A binder at this site faces a mixed chemical problem: aromatic and aliphatic side chains, which favor burial, lie among acids and arginines, which need water or a polar partner. The target is [ribosomal protein bS18]-alanine N-acetyltransferase from Alcanivoracaceae, and the binder is a nanobody. All structures and effects here are computed predictions, so real binding may differ.

Target sequence: MAEITDHVRLRTMTSADLERVLAVEQACQLTPWSMANFRSCLSSGYRCKVATHEGEITGFMVLSAVLDEAHLLNIAVAPAWQRRGIARWMLEQAIARAVDEDMSVMYLEVRAGNRGARKLYKQLGFEICGRRPGYYRAEEGHEDAVLMTLML

Starting nanobody: QVQLVESGGALVQPGGSLRLSCAASGFSVSDYSMRWYRQAPGKEREWVAYILFLTGKTSYEDSVKGRFTISRDDARNTVYLQMNSLKPEDTAVYYCAKDNGFGGGDDFLSWGQGTQVTVSS

Backbone model:
């Protein structure tokens, strides 16, 4: 049986996508980014991508590439499309591009309690390199970020 | 509360040296990548150097390579910019910046107030 990712495409995010991207973000994140945050990423030249299936936005990612360092700033897959390998596939595309560009490292922050995302990142070769106490807002108080790096 | 306080800016002759300090509070400098930027009058703020928080790996804008060195002192929670072989073109306000990532809606960078460096005979 063909993998769903054989039919998913990755393309550059545009301002026309932002309403749908924000809806995905709001459905996935405890403390979602604002519309202003997404607009800032587009205007600042960050690598903003959407994953699509037959024109439908299934997920997105935002990545910063500065010098030889890549920073995964955000990634989300719409709930209806989750658990089908789309997040892994998007990350594999970003990693392959970073390797092709001779980047030295990719890194990210993830909520300490987000065991699913941490497992995915570990499977992709990311390793824990630190913590940021209270970095994320939570339902009550704050939650630490776990910092992970992938040496390229 | 995050604060970054730059100091050490001065008037220096061409060829001289200067060390800038960025004292941080409200976070540990070992937990975040730190950067130096500079802004000459009438120009856009430009990146100068960074230090990766975990490994201490550093990188520099081409025009300062071999002359400037970014470093950090975790015990003093301070980042430094050692500037050697200074040129008139290095005249600018120098800013320390904390690379926040983008958790919880914060801006990508937090800035200090800056310190003036003037290279002139």

Numbering is sequential along each chain, with no antibody scheme. Every swap is in the binder's loops, CDR1 to CDR3, and each step is compared with the current lead, initially the starting nanobody.

Problem: What does F102P do in CDR3?

Solution: Predicted binding is improved, and the swap is kept. Proline retains contact with target W33 and L73 but loses C41 and a backbone hydrogen bond to Y135. The pose shifts, and CDR2 gains contacts with target L67, D68 and E69, suggesting that a smaller residue lets the binder seat better.

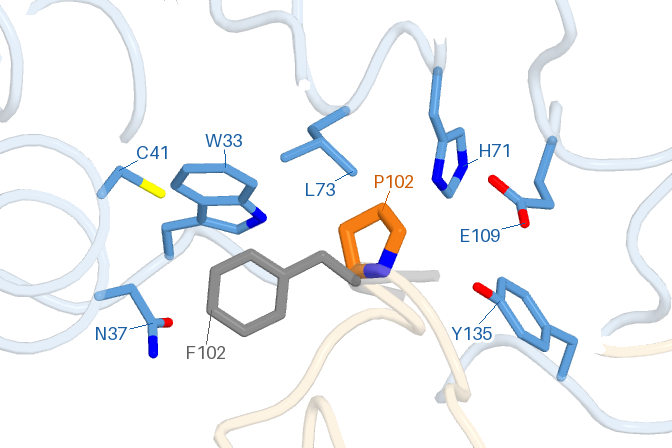
F102P (old side chain gray, new orange) with target residues in blue, including W33, C41 and L73. Each close-up shows one of several predicted models, with close polar atoms joined by dashes; the text goes by what most predictions agree on, which may be fewer bonds.

Problem: How do L52F and K57S fare together in CDR2?

Solution: Predicted affinity falls sharply, so the current lead stands. L52 rests against target V66, L67 and E69, and K57 forms a salt bridge with target D68. The variant cannot be placed reliably; crowding or the missing charge could be responsible.

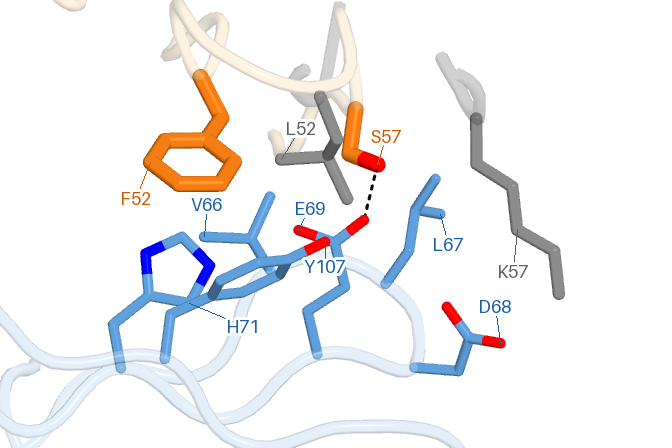
L52F and K57S with target V66, L67, D68 and E69.

Problem: What follows from S33N in CDR1 with G104A in CDR3?

Solution: Computed binding goes up, and both swaps carry forward. Serine only grazes target Y107, whereas the longer asparagine hydrogen-bonds to it. Position 104 trades faint contacts with target T31, Y136 and R137 for one with Y135. CDR2 loses hydrogen bonds to target D68 and E69. The new Y107 bond may compensate, though neither swap is tested alone.

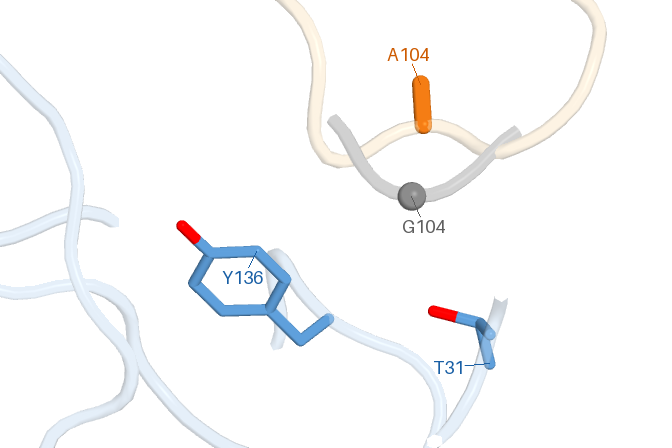
G104A with target T31 and Y136.

Problem: What happens with F53H in CDR2 and F108M in CDR3?

Solution: Predicted binding is much weaker, and neither is kept. F53 lies against target Y107 and L147, which histidine hardly reaches. Methionine keeps target W33 and N37 but loses C41, and binder D106 loses its backbone bond to N37. Poorer hydrophobic packing at either site may outweigh CDR2's new contacts with target D68 and E69.

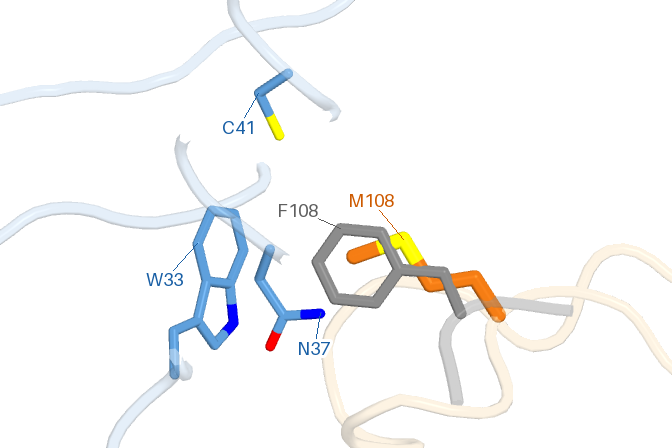
F108M with target W33, N37 and C41.

Problem: How does the current lead respond to D31Q in CDR1 and P102G in CDR3?

Solution: Predicted affinity rises, making this the current lead. Position 31 keeps its backbone hydrogen bond to target R132. Glycine keeps proline's backbone bond to target W33 while giving up packing against W33 and L73. These contacts do not explain the gain.

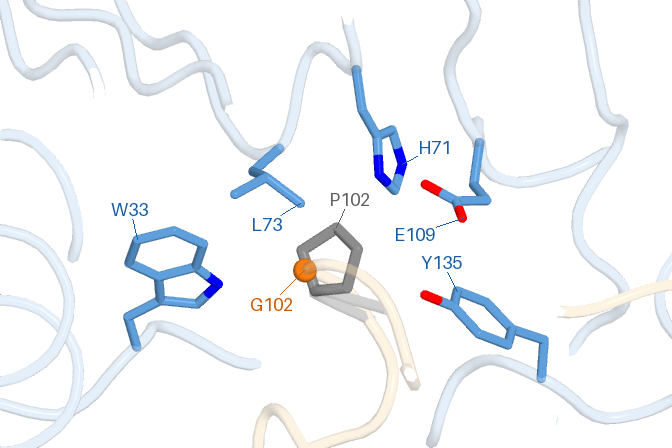
P102G with target W33, L73 and Y135.

Problem: What is the effect of L52H alone in CDR2?

Solution: It is predicted to weaken binding greatly and is dropped. Leucine's fit against target V66, L67 and E69 gives way to an uncertain binding position. A polar ring probably suits this largely greasy spot poorly.

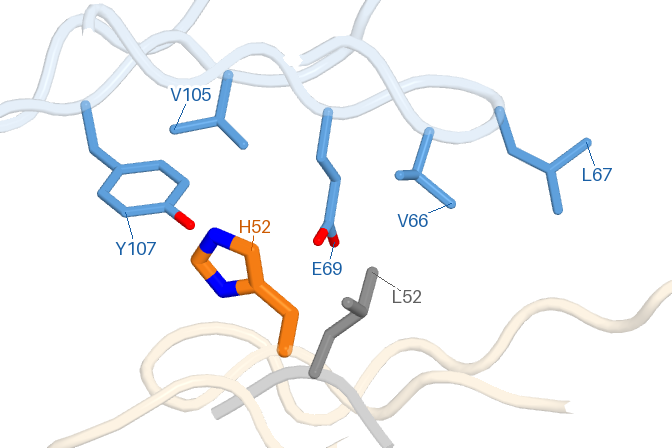
L52H with target V66, L67 and E69.

Problem: Does D106T in CDR3 make a difference?

Solution: Predicted binding is essentially unchanged, and D106 stays. Threonine preserves the backbone hydrogen bond to target N37 but loses the salt bridge to R137, which apparently contributes little.

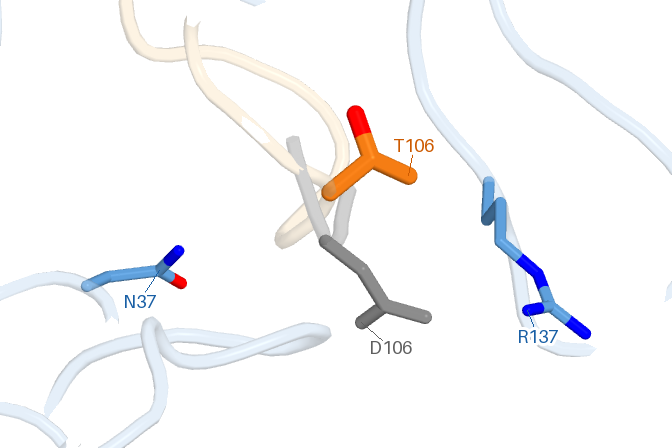
D106T with target N37 and R137.

Problem: What comes of Q31D in CDR1 with T55G in CDR2?

Solution: Computed binding goes down steeply, and both are discarded. Position 31 still bonds through the backbone to target R132, but glycine loses threonine's hydrogen bond to target E69. Binder L52 also loses target V66, and binder D106 loses target N37. Glycine may loosen CDR2, although the returning aspartate could share the blame.

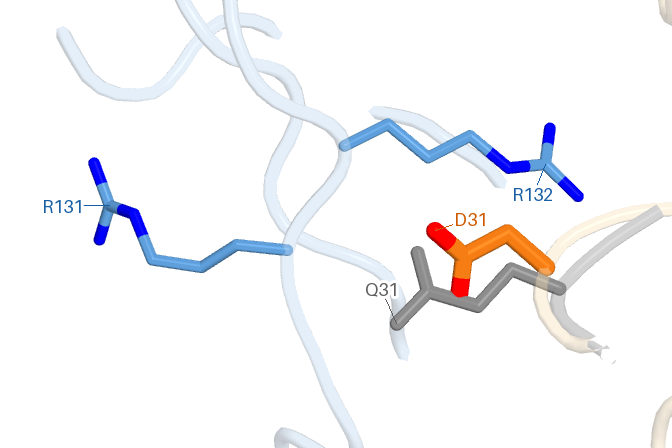
Q31D with target R131 and R132.

Problem: How does Y32D fare in CDR1?

Solution: Predicted binding is greatly reduced, so tyrosine remains. Its ring lies against target R132 and Y135, whereas aspartate offers only a salt bridge to R132. A charge pair seems a poor substitute for broad aromatic contact here.

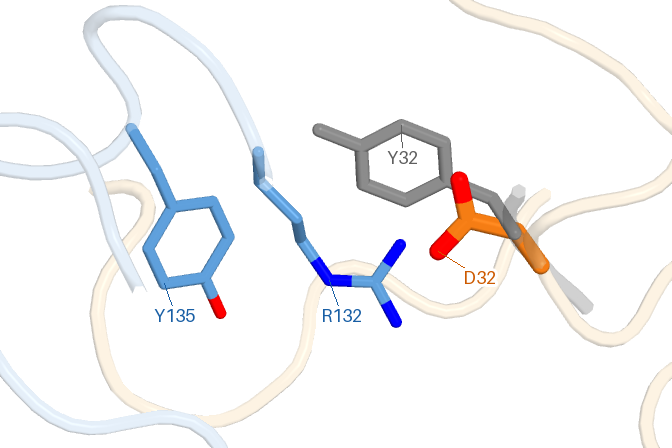
Y32D with target R132 and Y135.

Problem: What if L52F in CDR2 is paired with G102P in CDR3?

Solution: Predicted affinity falls a long way, and the current lead holds. Proline regains packing against target W33 and L73. Phenylalanine leaves target V66 and L67 for V105 and Y107. Binder Y50 gains a hydrogen bond to target E69, but binder L54 and T55 lose their hold on that glutamate. The larger ring plausibly disturbs CDR2, though its effect is not isolated.

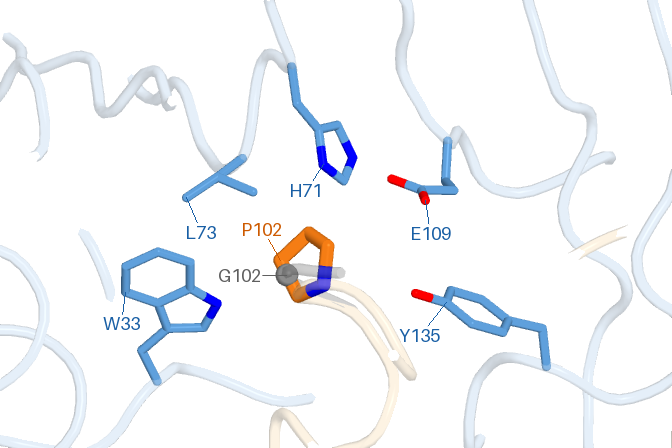
G102P with target W33, H71 and L73.

Problem: What do Y50I in CDR2 and G103Y in CDR3 do together?

Solution: The pair is predicted to strengthen binding and joins the current lead. Isoleucine maintains the contact with target V66. Y103 keeps the backbone bond to target Y135 and adds ring packing against Y135 and Y136, while binder G102 gains a backbone bond to target E109. The aromatic contact may well help, but Y50I could also contribute.

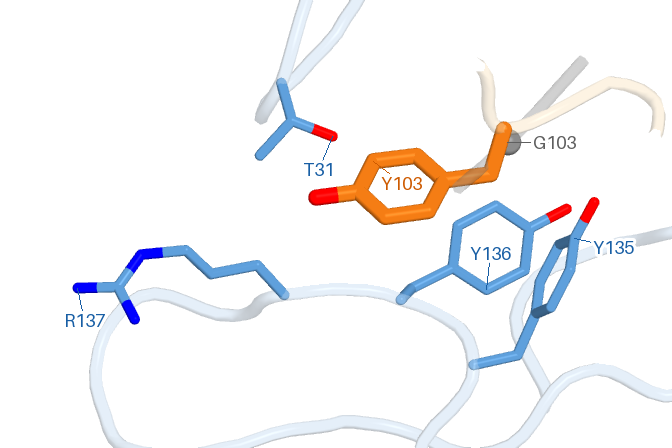
G103Y with target Y135 and Y136.

Problem: What results from L52H in CDR2 with G101K in CDR3?

Solution: Predicted binding is far weaker, and neither swap survives. L52 sits against target V66, L67 and E69, and G101 skims target H71, L73, E109 and Y135; the variant has no dependable placement. Since L52H alone is already very damaging, lysine's effect cannot be read.

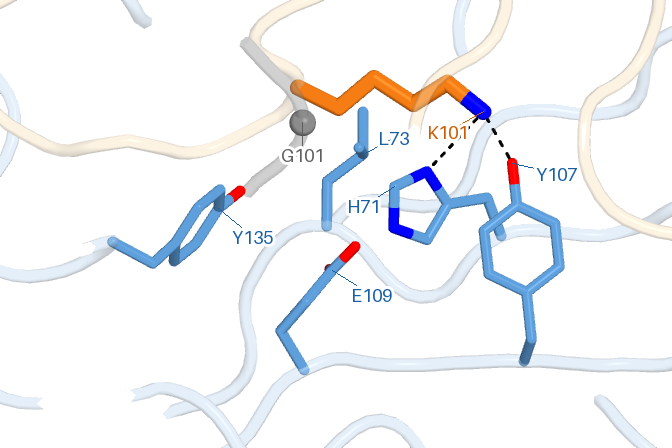
G101K with target H71, L73, E109 and Y135.

Problem: How do N100M and F108D fare within CDR3?

Solution: Computed binding goes down markedly, and both are set aside. Methionine exchanges asparagine's backbone bond to target Y135 for contacts with W33, N37, C41 and Y46. That overlaps the patch that binder F108 covered, while aspartate only brushes target A36 and N37. CDR1 also loses hydrogen bonds. A charge replacing the hydrophobic ring may force the loop to rearrange, but the swaps are not separated.

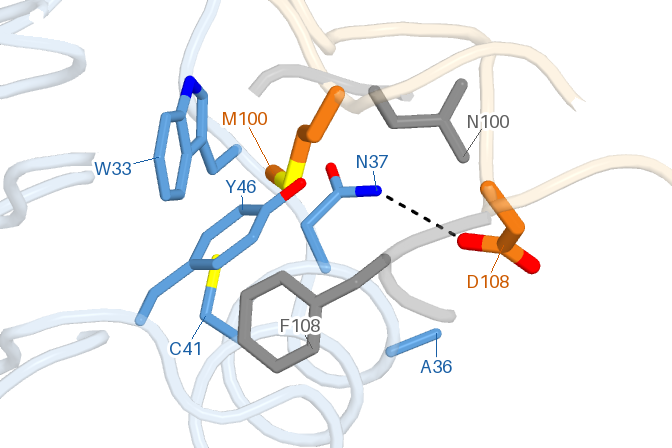
N100M and F108D, with the old binder overlaid on the new pose, beside target W33, N37, C41 and Y46.

Problem: What does G101Y do in CDR3?

Solution: Predicted binding is reduced, so glycine stays. Where glycine makes only glancing contacts, tyrosine nestles against target Y46, H71 and L73 and hydrogen-bonds to Y46 and, through the backbone, Y135. However, binder G102 and Y103 lose backbone bonds to target E109 and Y135, respectively. Filling this space seems to cost the neighbors more than it returns.

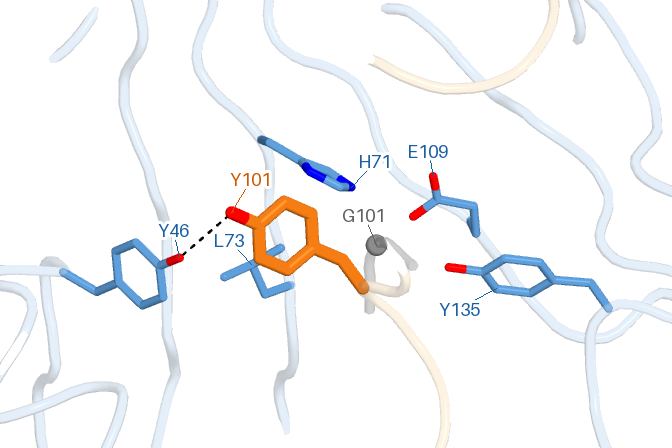
G101Y with target Y46, H71, L73 and Y135.

Problem: What happens when CDR3 takes G102Y and F108T?

Solution: Predicted affinity falls heavily, leaving the current lead in place. Y102 keeps glycine's backbone bonds and adds contacts with target H71 and L73, but threonine abandons the ring's packing against target W33, N37, S40 and C41. The pose shifts, and CDR1 loses contacts with target Y107, R131 and Y135. Bulk at 102, the missing ring at 108, or both could be the cause.

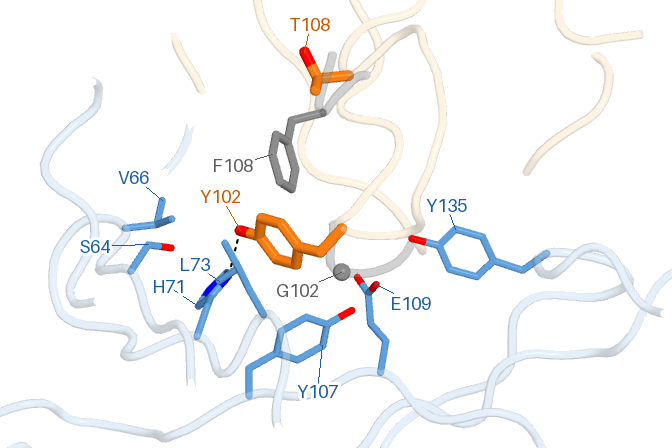
G102Y and F108T with target H71, L73, E109 and Y135.

Problem: What is the effect of A104M in CDR3?

Solution: Predicted binding is about the same, and alanine is retained. Both side chains lean on target W33, and methionine's extra length finds no new partner.

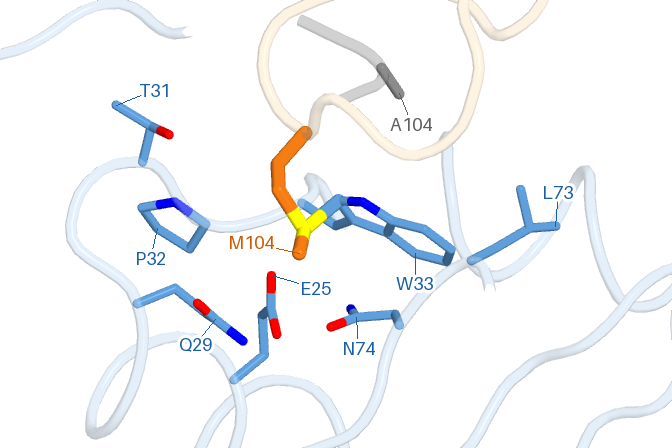
A104M with target T31, P32 and W33.

The best design of the series carries D31Q, S33N, Y50I, F102G, G103Y and G104A. Its predicted binding is far stronger than the starting nanobody's, and its interface is modelled with confidence.

Final sequence: QVQLVESGGALVQPGGSLRLSCAASGFSVSQYNMRWYRQAPGKEREWVAIILFLTGKTSYEDSVKGRFTISRDDARNTVYLQMNSLKPEDTAVYYCAKDNGGYAGDDFLSWGQGTQVTVSS

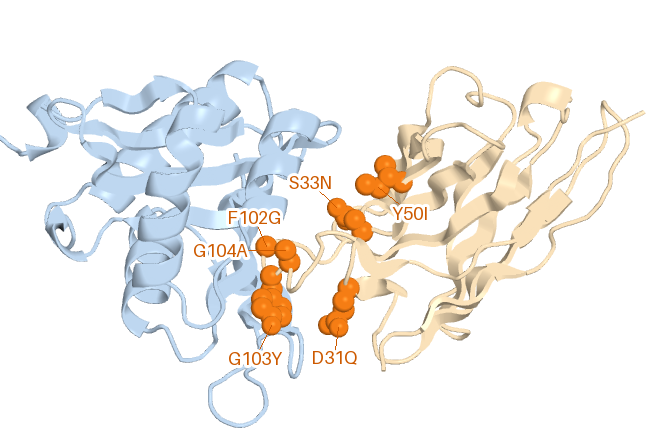
The final complex, with the target pale blue, the binder pale orange and side chains that differ from the start as orange spheres.

Against this target, the predictions favor aromatic rings at particular binder positions: Y32 against target R132 and Y135, F53 against Y107 and L147, Y103 against Y135 and Y136, and F108 against W33 and the helix bearing N37, S40 and C41. Binder position 52 is best left as leucine, beside target V66 and L67. The favored design also has polar links from binder N33, T55 and K57 to target Y107, E69 and D68, respectively. Of these preferences, only Y32 and L52 rest on single swaps.

In CDR3, the predictions favor glycine at 101 and 102, apparently allowing the loop's backbone to hydrogen-bond to target W33, E109 and Y135, while 104 tolerates methionine and 106 threonine. They argue against rings at 52, 101 or 102, and against trading the aromatic side chains at 32 or 108 for small polar or charged ones.